The target, a nuclear transport factor 2 family protein from Actinomycetes, has the sequence: MLENFYAAEAAYIRGDAGIEAMTDYLAADVLMAQAPALPYGGDWRGRDDFARFLTAFGDAWSALEFIEQRFVADIDTVAVYSRGRLTARASGRVLETELVQWITFRDGLITAFRPFYLDTAGVLATLDTGGFRRD

The starting design, a 76-residue minibinder, has the sequence: GHKTPWMLHPAKLKKAVEELLEEAKSSNPGVDVEYDVEETDDGLDIEVHASSDDSAAASKVMNRINDALLFMFINQ

Here is the predicted structure of the unmutated complex.
Amino acid sequence: MLENFYAAEAAYIRGDAGIEAMTDYLAADVLMAQAPALPYGGDWRGRDDFARFLTAFGDAWSALEFIEQRFVADIDTVAVYSRGRLTARASGRVLETELVQWITFRDGLITAFRPFYLDTAGVLATLDTGGFRRD
Amino acid sequence: GHKTPWMLHPAKLKKAVEELLEEAKSSNPGVDVEYDVEETDDGLDIEVHASSDDSAAASKVMNRINDALLFMFINQ
């Protein structure tokens, strides 16, 4: 059931599972609305596009560790405040960051994820591709 | 339309959330789980913090809590 959703997402990012472990929880037209400035920014629509987003996200970040979360929920919506650490895959840089994710659902399925980063500029700077160093 | 059953009974949802968080706390003695659950005008306000000398262990516990809470909200 959905208690396995983030475990399935993590397994998919690691390459241990396919998209099918997650599709039972997502509406067919699910939206992931990522901050446009990021390498994985913009709208990802539908289950196949959601899977492509997860691959792009995993290309950017090798680790995501939550330290603190706060949930504010009503009938069809949950806002999830998260504080944690992101580790950039290319550089190994670690960013301590905060975000709120606005999640909507209908009929037992997730219809949208809308993450809002406290510091999108900091996220982008941590991923700065101009840092392709040759050591 | 009209409210779902949990919107009509926020105290029942609060109790269920507290029981889940207490189970997570008692089942993971190597991780210090702290939480606070309050009713709001429109729902619940749930705060969860996990800490450990082993940050990966704390992160795993937090991920399990996140999954369980989302499931509870979706299937209320």

The site combines a strand edge with a largely hydrophobic surface. The binder's second strand pairs with the backbone of target Ile67, Gln69, Phe71 and Ala73, while its second helix lies against target residues including Tyr6, Phe71 and Phe105. All structures described here, and every gain or loss in affinity, are computed rather than measured. Each candidate is made from, and compared with, the best design so far, called the parent sequence.

The first candidate changes His49 to Lys and Asn75 to Gln. His49, on the pairing strand, rests against target Glu68, while loop residue Asn75 has no steady partner. Predicted affinity increases, and both changes are kept. Lys49 stays against target Glu68, and Gln75 reaches target Phe5. Either charge complementarity or the longer amide could be responsible.

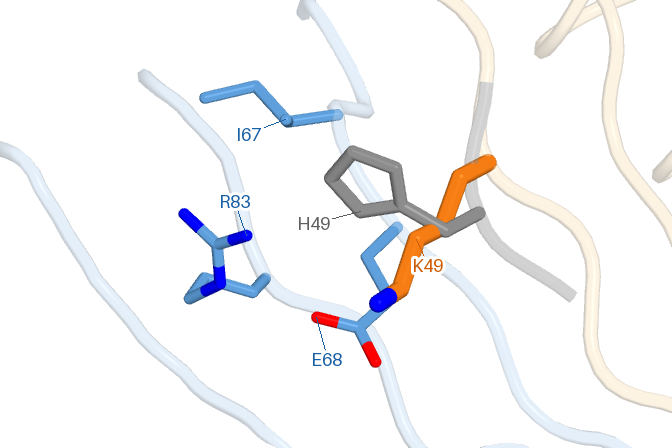
His49 to Lys beside target Ile67, Glu68 and Arg83, with the old side chain gray, the new one orange and target residues blue. In every panel, a dashed line is a polar contact in that particular model; the text follows the consensus of the predictions, so the two can differ.

The next candidate combines Lys3 to Phe, at a loop position without lasting contacts, and Asp45 to Arg, at a strand position salt-bridged to target Arg70. Predicted affinity decreases sharply, and neither is kept. The binder cannot be placed reliably. Repulsion between the arginines is a plausible cause, although that change is not tested alone.

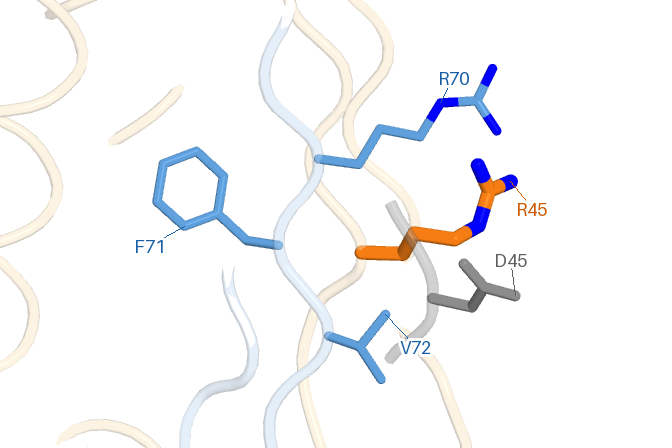
Asp45 to Arg, with target Arg70, Phe71 and Val72.

Lys49 to Asn replaces the side chain lying against target Glu68. A large decrease in predicted affinity follows, so lysine stays. No dependable binding arrangement emerges, perhaps because a short, neutral amide suits the acidic neighbor less well than a long, positive side chain.

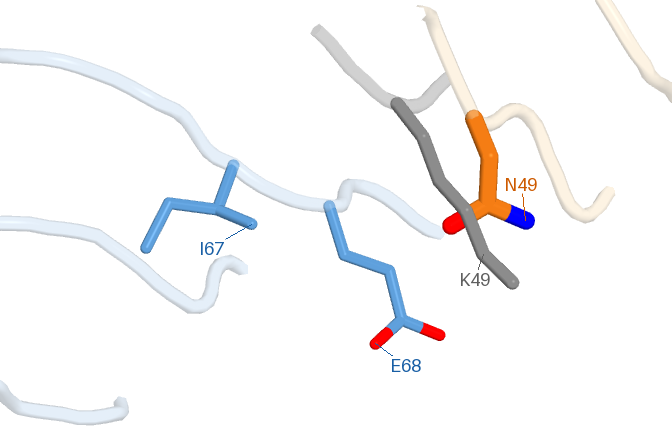
Lys49 to Asn, with target Ile67 and Glu68.

His2 to Arg and Lys3 to Ile alter two N-terminal residues, neither in steady contact with the target. Predicted affinity decreases, and the parent sequence stands. The binder's placement becomes uncertain, which the earlier contacts do not explain.

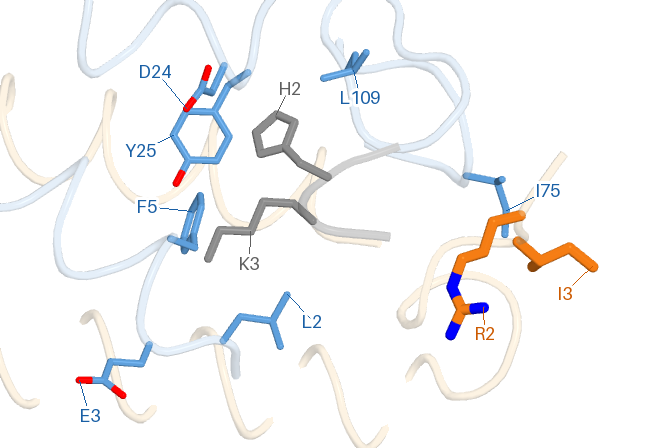
His2 to Arg and Lys3 to Ile, overlaid on the parent's pose near target Leu2, Glu3, Phe5 and Tyr25.

Ser59 to Met enlarges a second-helix residue that sits against target Glu65. Predicted affinity decreases steeply, and serine is retained. The complex has no well-defined geometry, possibly because there is too little room for methionine.

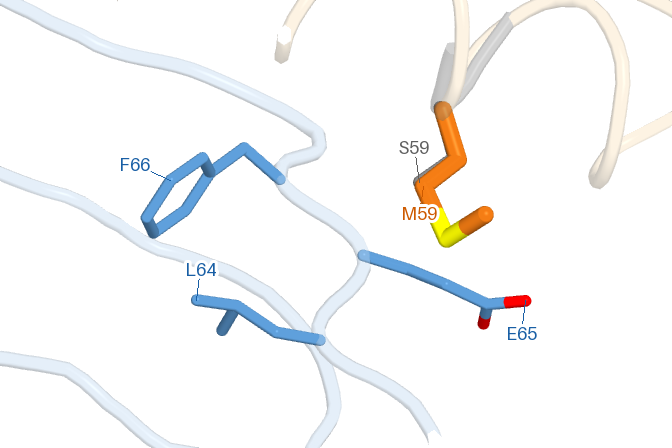
Ser59 to Met, overlaid on the parent's pose with target Leu64, Glu65 and Phe66.

Asp42 to Asn neutralizes a loop residue that grazes target Ala73, Asp74 and Ile75. Predicted affinity increases, and Asn42 enters the parent sequence. Its contacts are just as light, so the likely benefit is the removal of a negative charge near target Asp74.

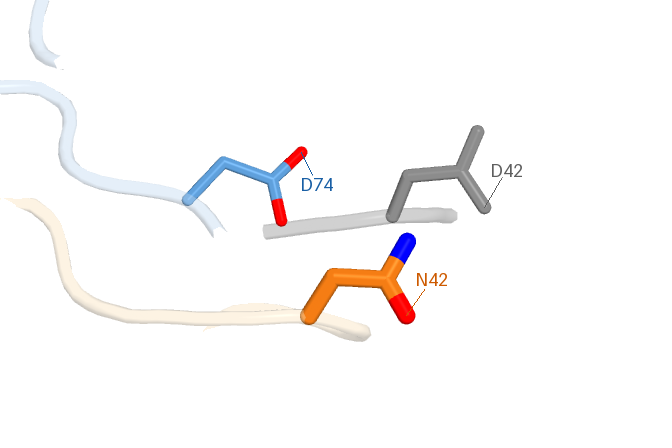
Asp42 to Asn, with target Asp74.

Asn66 to Ile makes a helix position facing target Gln69 and Phe71 hydrophobic. The result is a decrease in predicted affinity, and asparagine stays. Ile66 keeps both partners and adds target Tyr6, but among other shifts, binder Phe71 and Ile74 lose target Tyr25. The branched side chain may disturb how the helix sits.

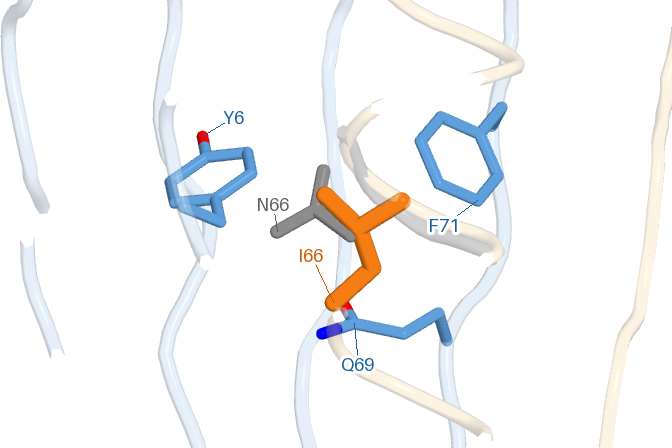
Asn66 to Ile, with target Tyr6, Gln69 and Phe71 and the parent binder overlaid on the new pose.

Ile74 to Gly removes a helix side chain nestled against target Tyr25, Phe105 and Ile110. Predicted affinity decreases, and the change is dropped. Gly74 only brushes target Phe105, Gly108 and Leu109. Lost hydrophobic burial probably contributes, and glycine may also loosen the helix end.

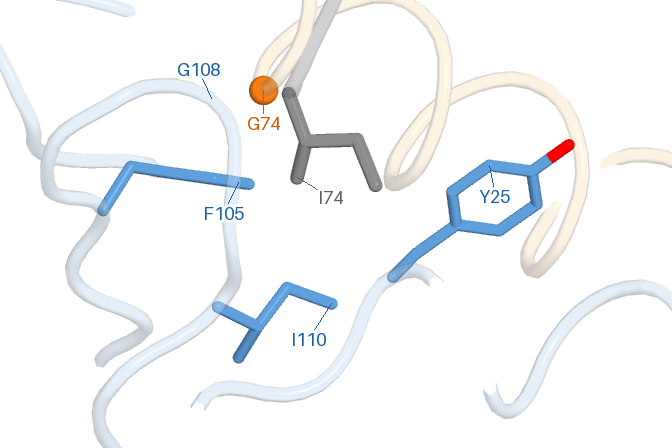
Ile74 to Gly, with target Tyr25, Phe105, Gly108 and Ile110.

Another candidate pairs Glu23 to Asn with Ser59 to Met. Glu23, in the first helix, forms a salt bridge with target Arg14, and Ser59 touches target Glu65. Predicted affinity decreases greatly, so both changes are discarded. No reliable complex is obtained. Because Met59 alone is already predicted to be very costly, the value of the salt bridge remains unknown.

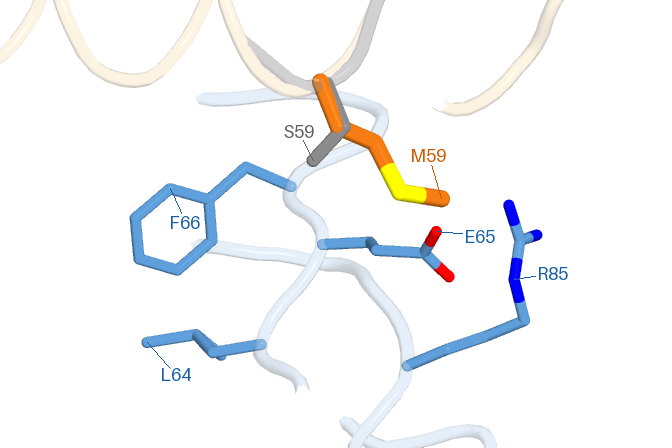
Ser59 to Met, overlaid on the parent's pose with target Leu64, Glu65, Phe66 and Arg85.

Phe71 to Asp replaces a ring on the binder's second helix that now lies against target Met22 and Tyr25. Predicted affinity decreases sharply, and the ring is retained. Asp71 only skims target Leu2 and Tyr25, and binder Ile74 also loses that tyrosine. A small carboxylate appears poorly matched to this nonpolar patch.

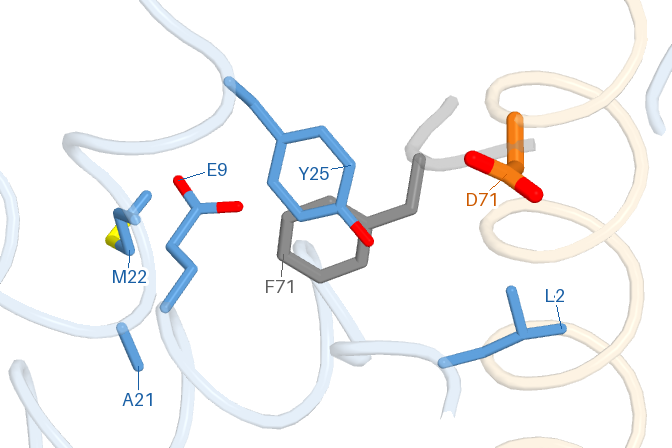
Binder Phe71 to Asp, with target Leu2, Glu9, Ala21, Met22 and Tyr25.

Gln75 to Ile alters the loop residue touching target Phe5 and Tyr25. There is a large decrease in predicted affinity, so glutamine stays. Binder Ile75 keeps both partners and new contacts appear elsewhere, but binder Phe73 separates from target Phe105. That loss may matter, though the contacts do not clearly account for so large an effect.

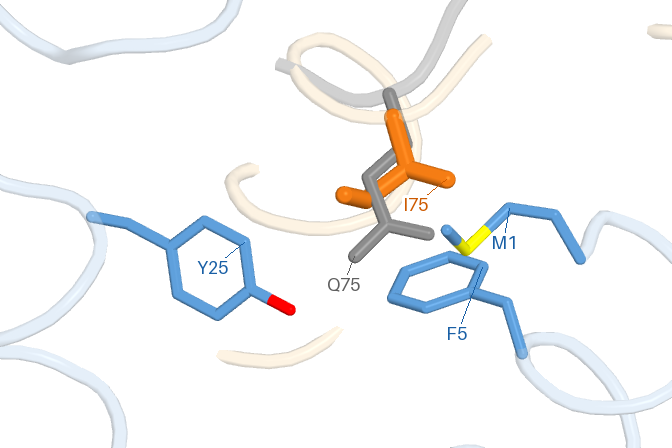
Gln75 to Ile, with target Met1, Phe5 and Tyr25.

Gly43 to Ser adds a side chain just before the pairing strand, where glycine lightly touches target Ala73. Predicted affinity decreases, leaving the parent sequence as it was. Ser43 makes only marginal contact with target Val72 and Ala73. This explains little, but the loop may need a backbone shape that favors glycine.

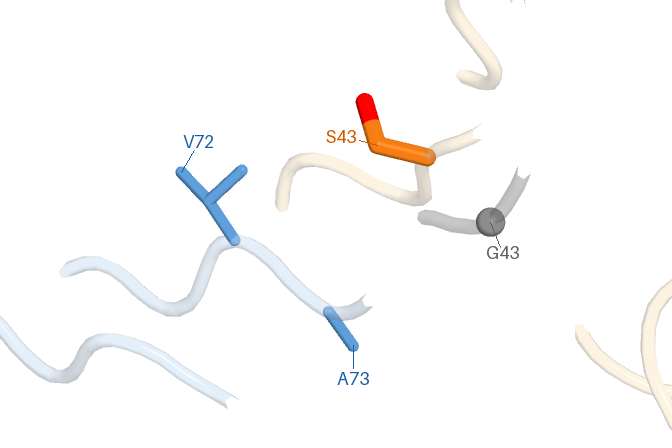
Gly43 to Ser, with target Val72 and Ala73.

Thr4 to Asp is tried together with Ile74 to Phe. Loop residue Thr4 grazes target Ile75, while Ile74 rests on target Tyr25, Phe105 and Ile110. Predicted affinity decreases markedly, and neither is adopted. Asp4 has no steady partner, Phe74 trades target Tyr25 for Ile103, and binder Phe73 again loses target Phe105. The larger ring may crowd its neighbor, but the two changes cannot be separated.

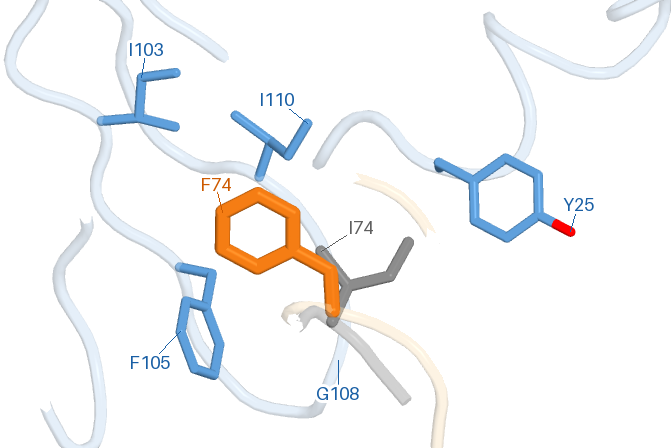
Ile74 to Phe, with target Tyr25, Ile103, Phe105, Gly108 and Ile110.

Met62 to Gln places an amide at a helix position lying against target Phe66 and Gln69. Predicted affinity increases, and the change is carried forward. Gln62 contacts target residues Phe66 through Gln69 and hydrogen-bonds to the latter. Binder Ser59 gains hydrogen bonds to target Arg85 and the Phe66 backbone. These bonds seem to outweigh the new approach of binder Lys49 to the like-charged target Arg83.

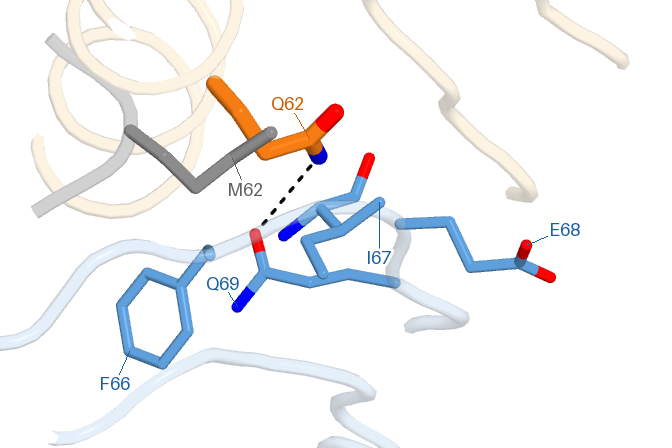
Met62 to Gln, with target Phe66, Ile67, Glu68 and Gln69.

Ala50 to Ser adds a hydroxyl to a strand residue that now scarcely reaches target Ile67. An increase in predicted affinity follows, and Ser50 is kept. Its backbone hydrogen-bonds to that of target Ile67, restoring a pairing seen in the starting design. The binder also shifts, bringing Ala16 onto target Tyr6 and Leu20 onto target Glu9 and Ile13, while some second-helix contacts lapse. Since the bond involves backbone atoms, the hydroxyl probably acts indirectly.

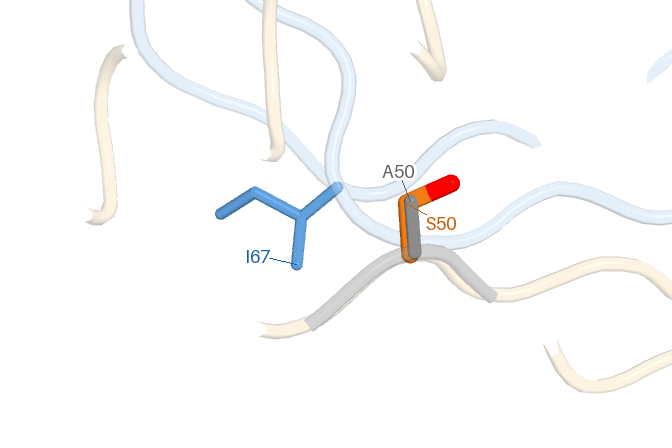
Ala50 to Ser, with target Ile67 and the parent binder overlaid on the new pose.

Ile46 to Asp changes a strand residue that meets target Phe71 through both backbone hydrogen bonding and side-chain packing. Predicted affinity decreases steeply, and isoleucine remains. The binder no longer has a convincing placement, probably because burying a charge against the ring is costly and aspartate is a poor strand former.

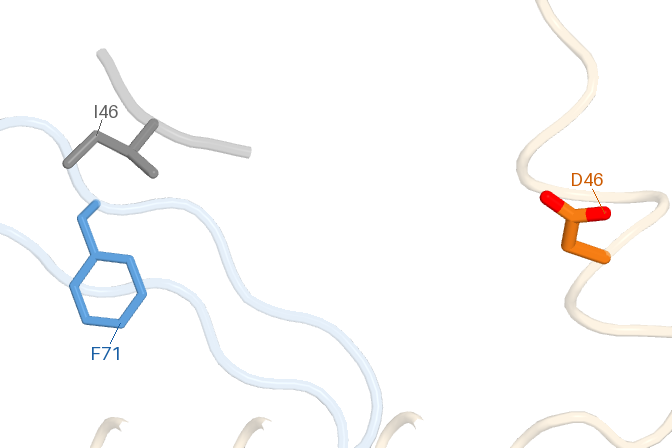
Ile46 to Asp, overlaid on the parent's pose with target Phe71.

A further candidate combines Asn42 to Asp with Asp67 to Asn. Asn42 brushes target Ala73, Asp74 and Ile75, while helix residue Asp67 now leans on target Tyr12 and hydrogen-bonds to it. Predicted affinity decreases greatly, and both are set aside. Asn67 preserves those contacts, but Asp42 returns a negative charge near target Asp74, and binder Ser59 loses its bond to target Arg85, among other shifts. Repulsion fits the earlier result at position 42, although Asn67 may also contribute.

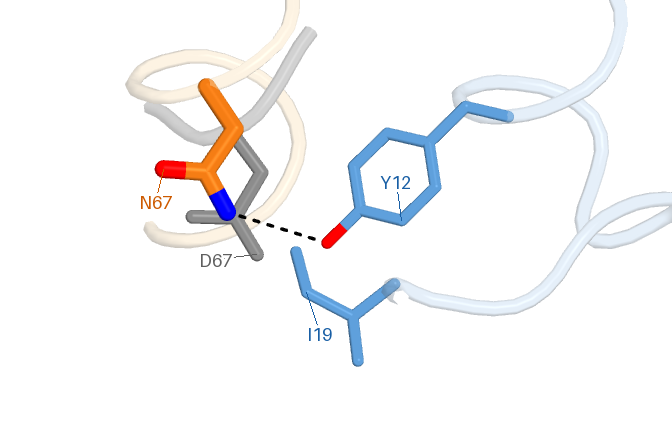
Asp67 to Asn, with target Tyr12 and Ile19.

The best design carries His49 to Lys, Asn75 to Gln, Asp42 to Asn, Met62 to Gln and Ala50 to Ser. Its predicted affinity is far higher than the starting design's, and its interface is modelled with confidence.

Its sequence is: GHKTPWMLHPAKLKKAVEELLEEAKSSNPGVDVEYDVEETDNGLDIEVKSSSDDSAAASKVQNRINDALLFMFIQQ

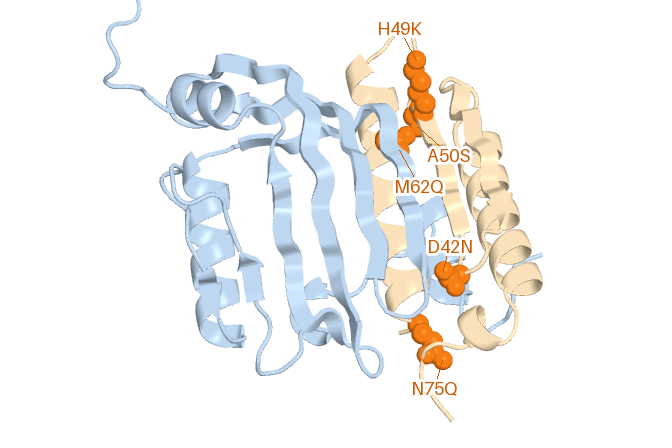
The final complex, with the target pale blue, the binder pale orange and side chains that differ from the start as orange spheres.

For this target, the predictions favor a binder strand that pairs through positions 44, 46, 48 and 50. That strand carries hydrophobic Ile46 against target Phe71, acidic residues at 45 and 47 toward target Arg70, lysine at 49 beside target Glu68, and serine at 50. The preceding loop is predicted to do best with neutral Asn42 and flexible Gly43.

Along the second helix, the predictions favor a small polar residue at 59 and amides at 62 and 66 that hydrogen-bond to target Gln69. The binder's hydrophobic Leu70, Phe71, Phe73 and Ile74 then cover the surface around target Tyr25 and Phe105, with glutamine preferred at 75. The predictions argue against acidic residues at binder positions 42, 46 and 71, asparagine at 49, methionine at 59, isoleucine at 66 or 75, and loss of the side chain at 74.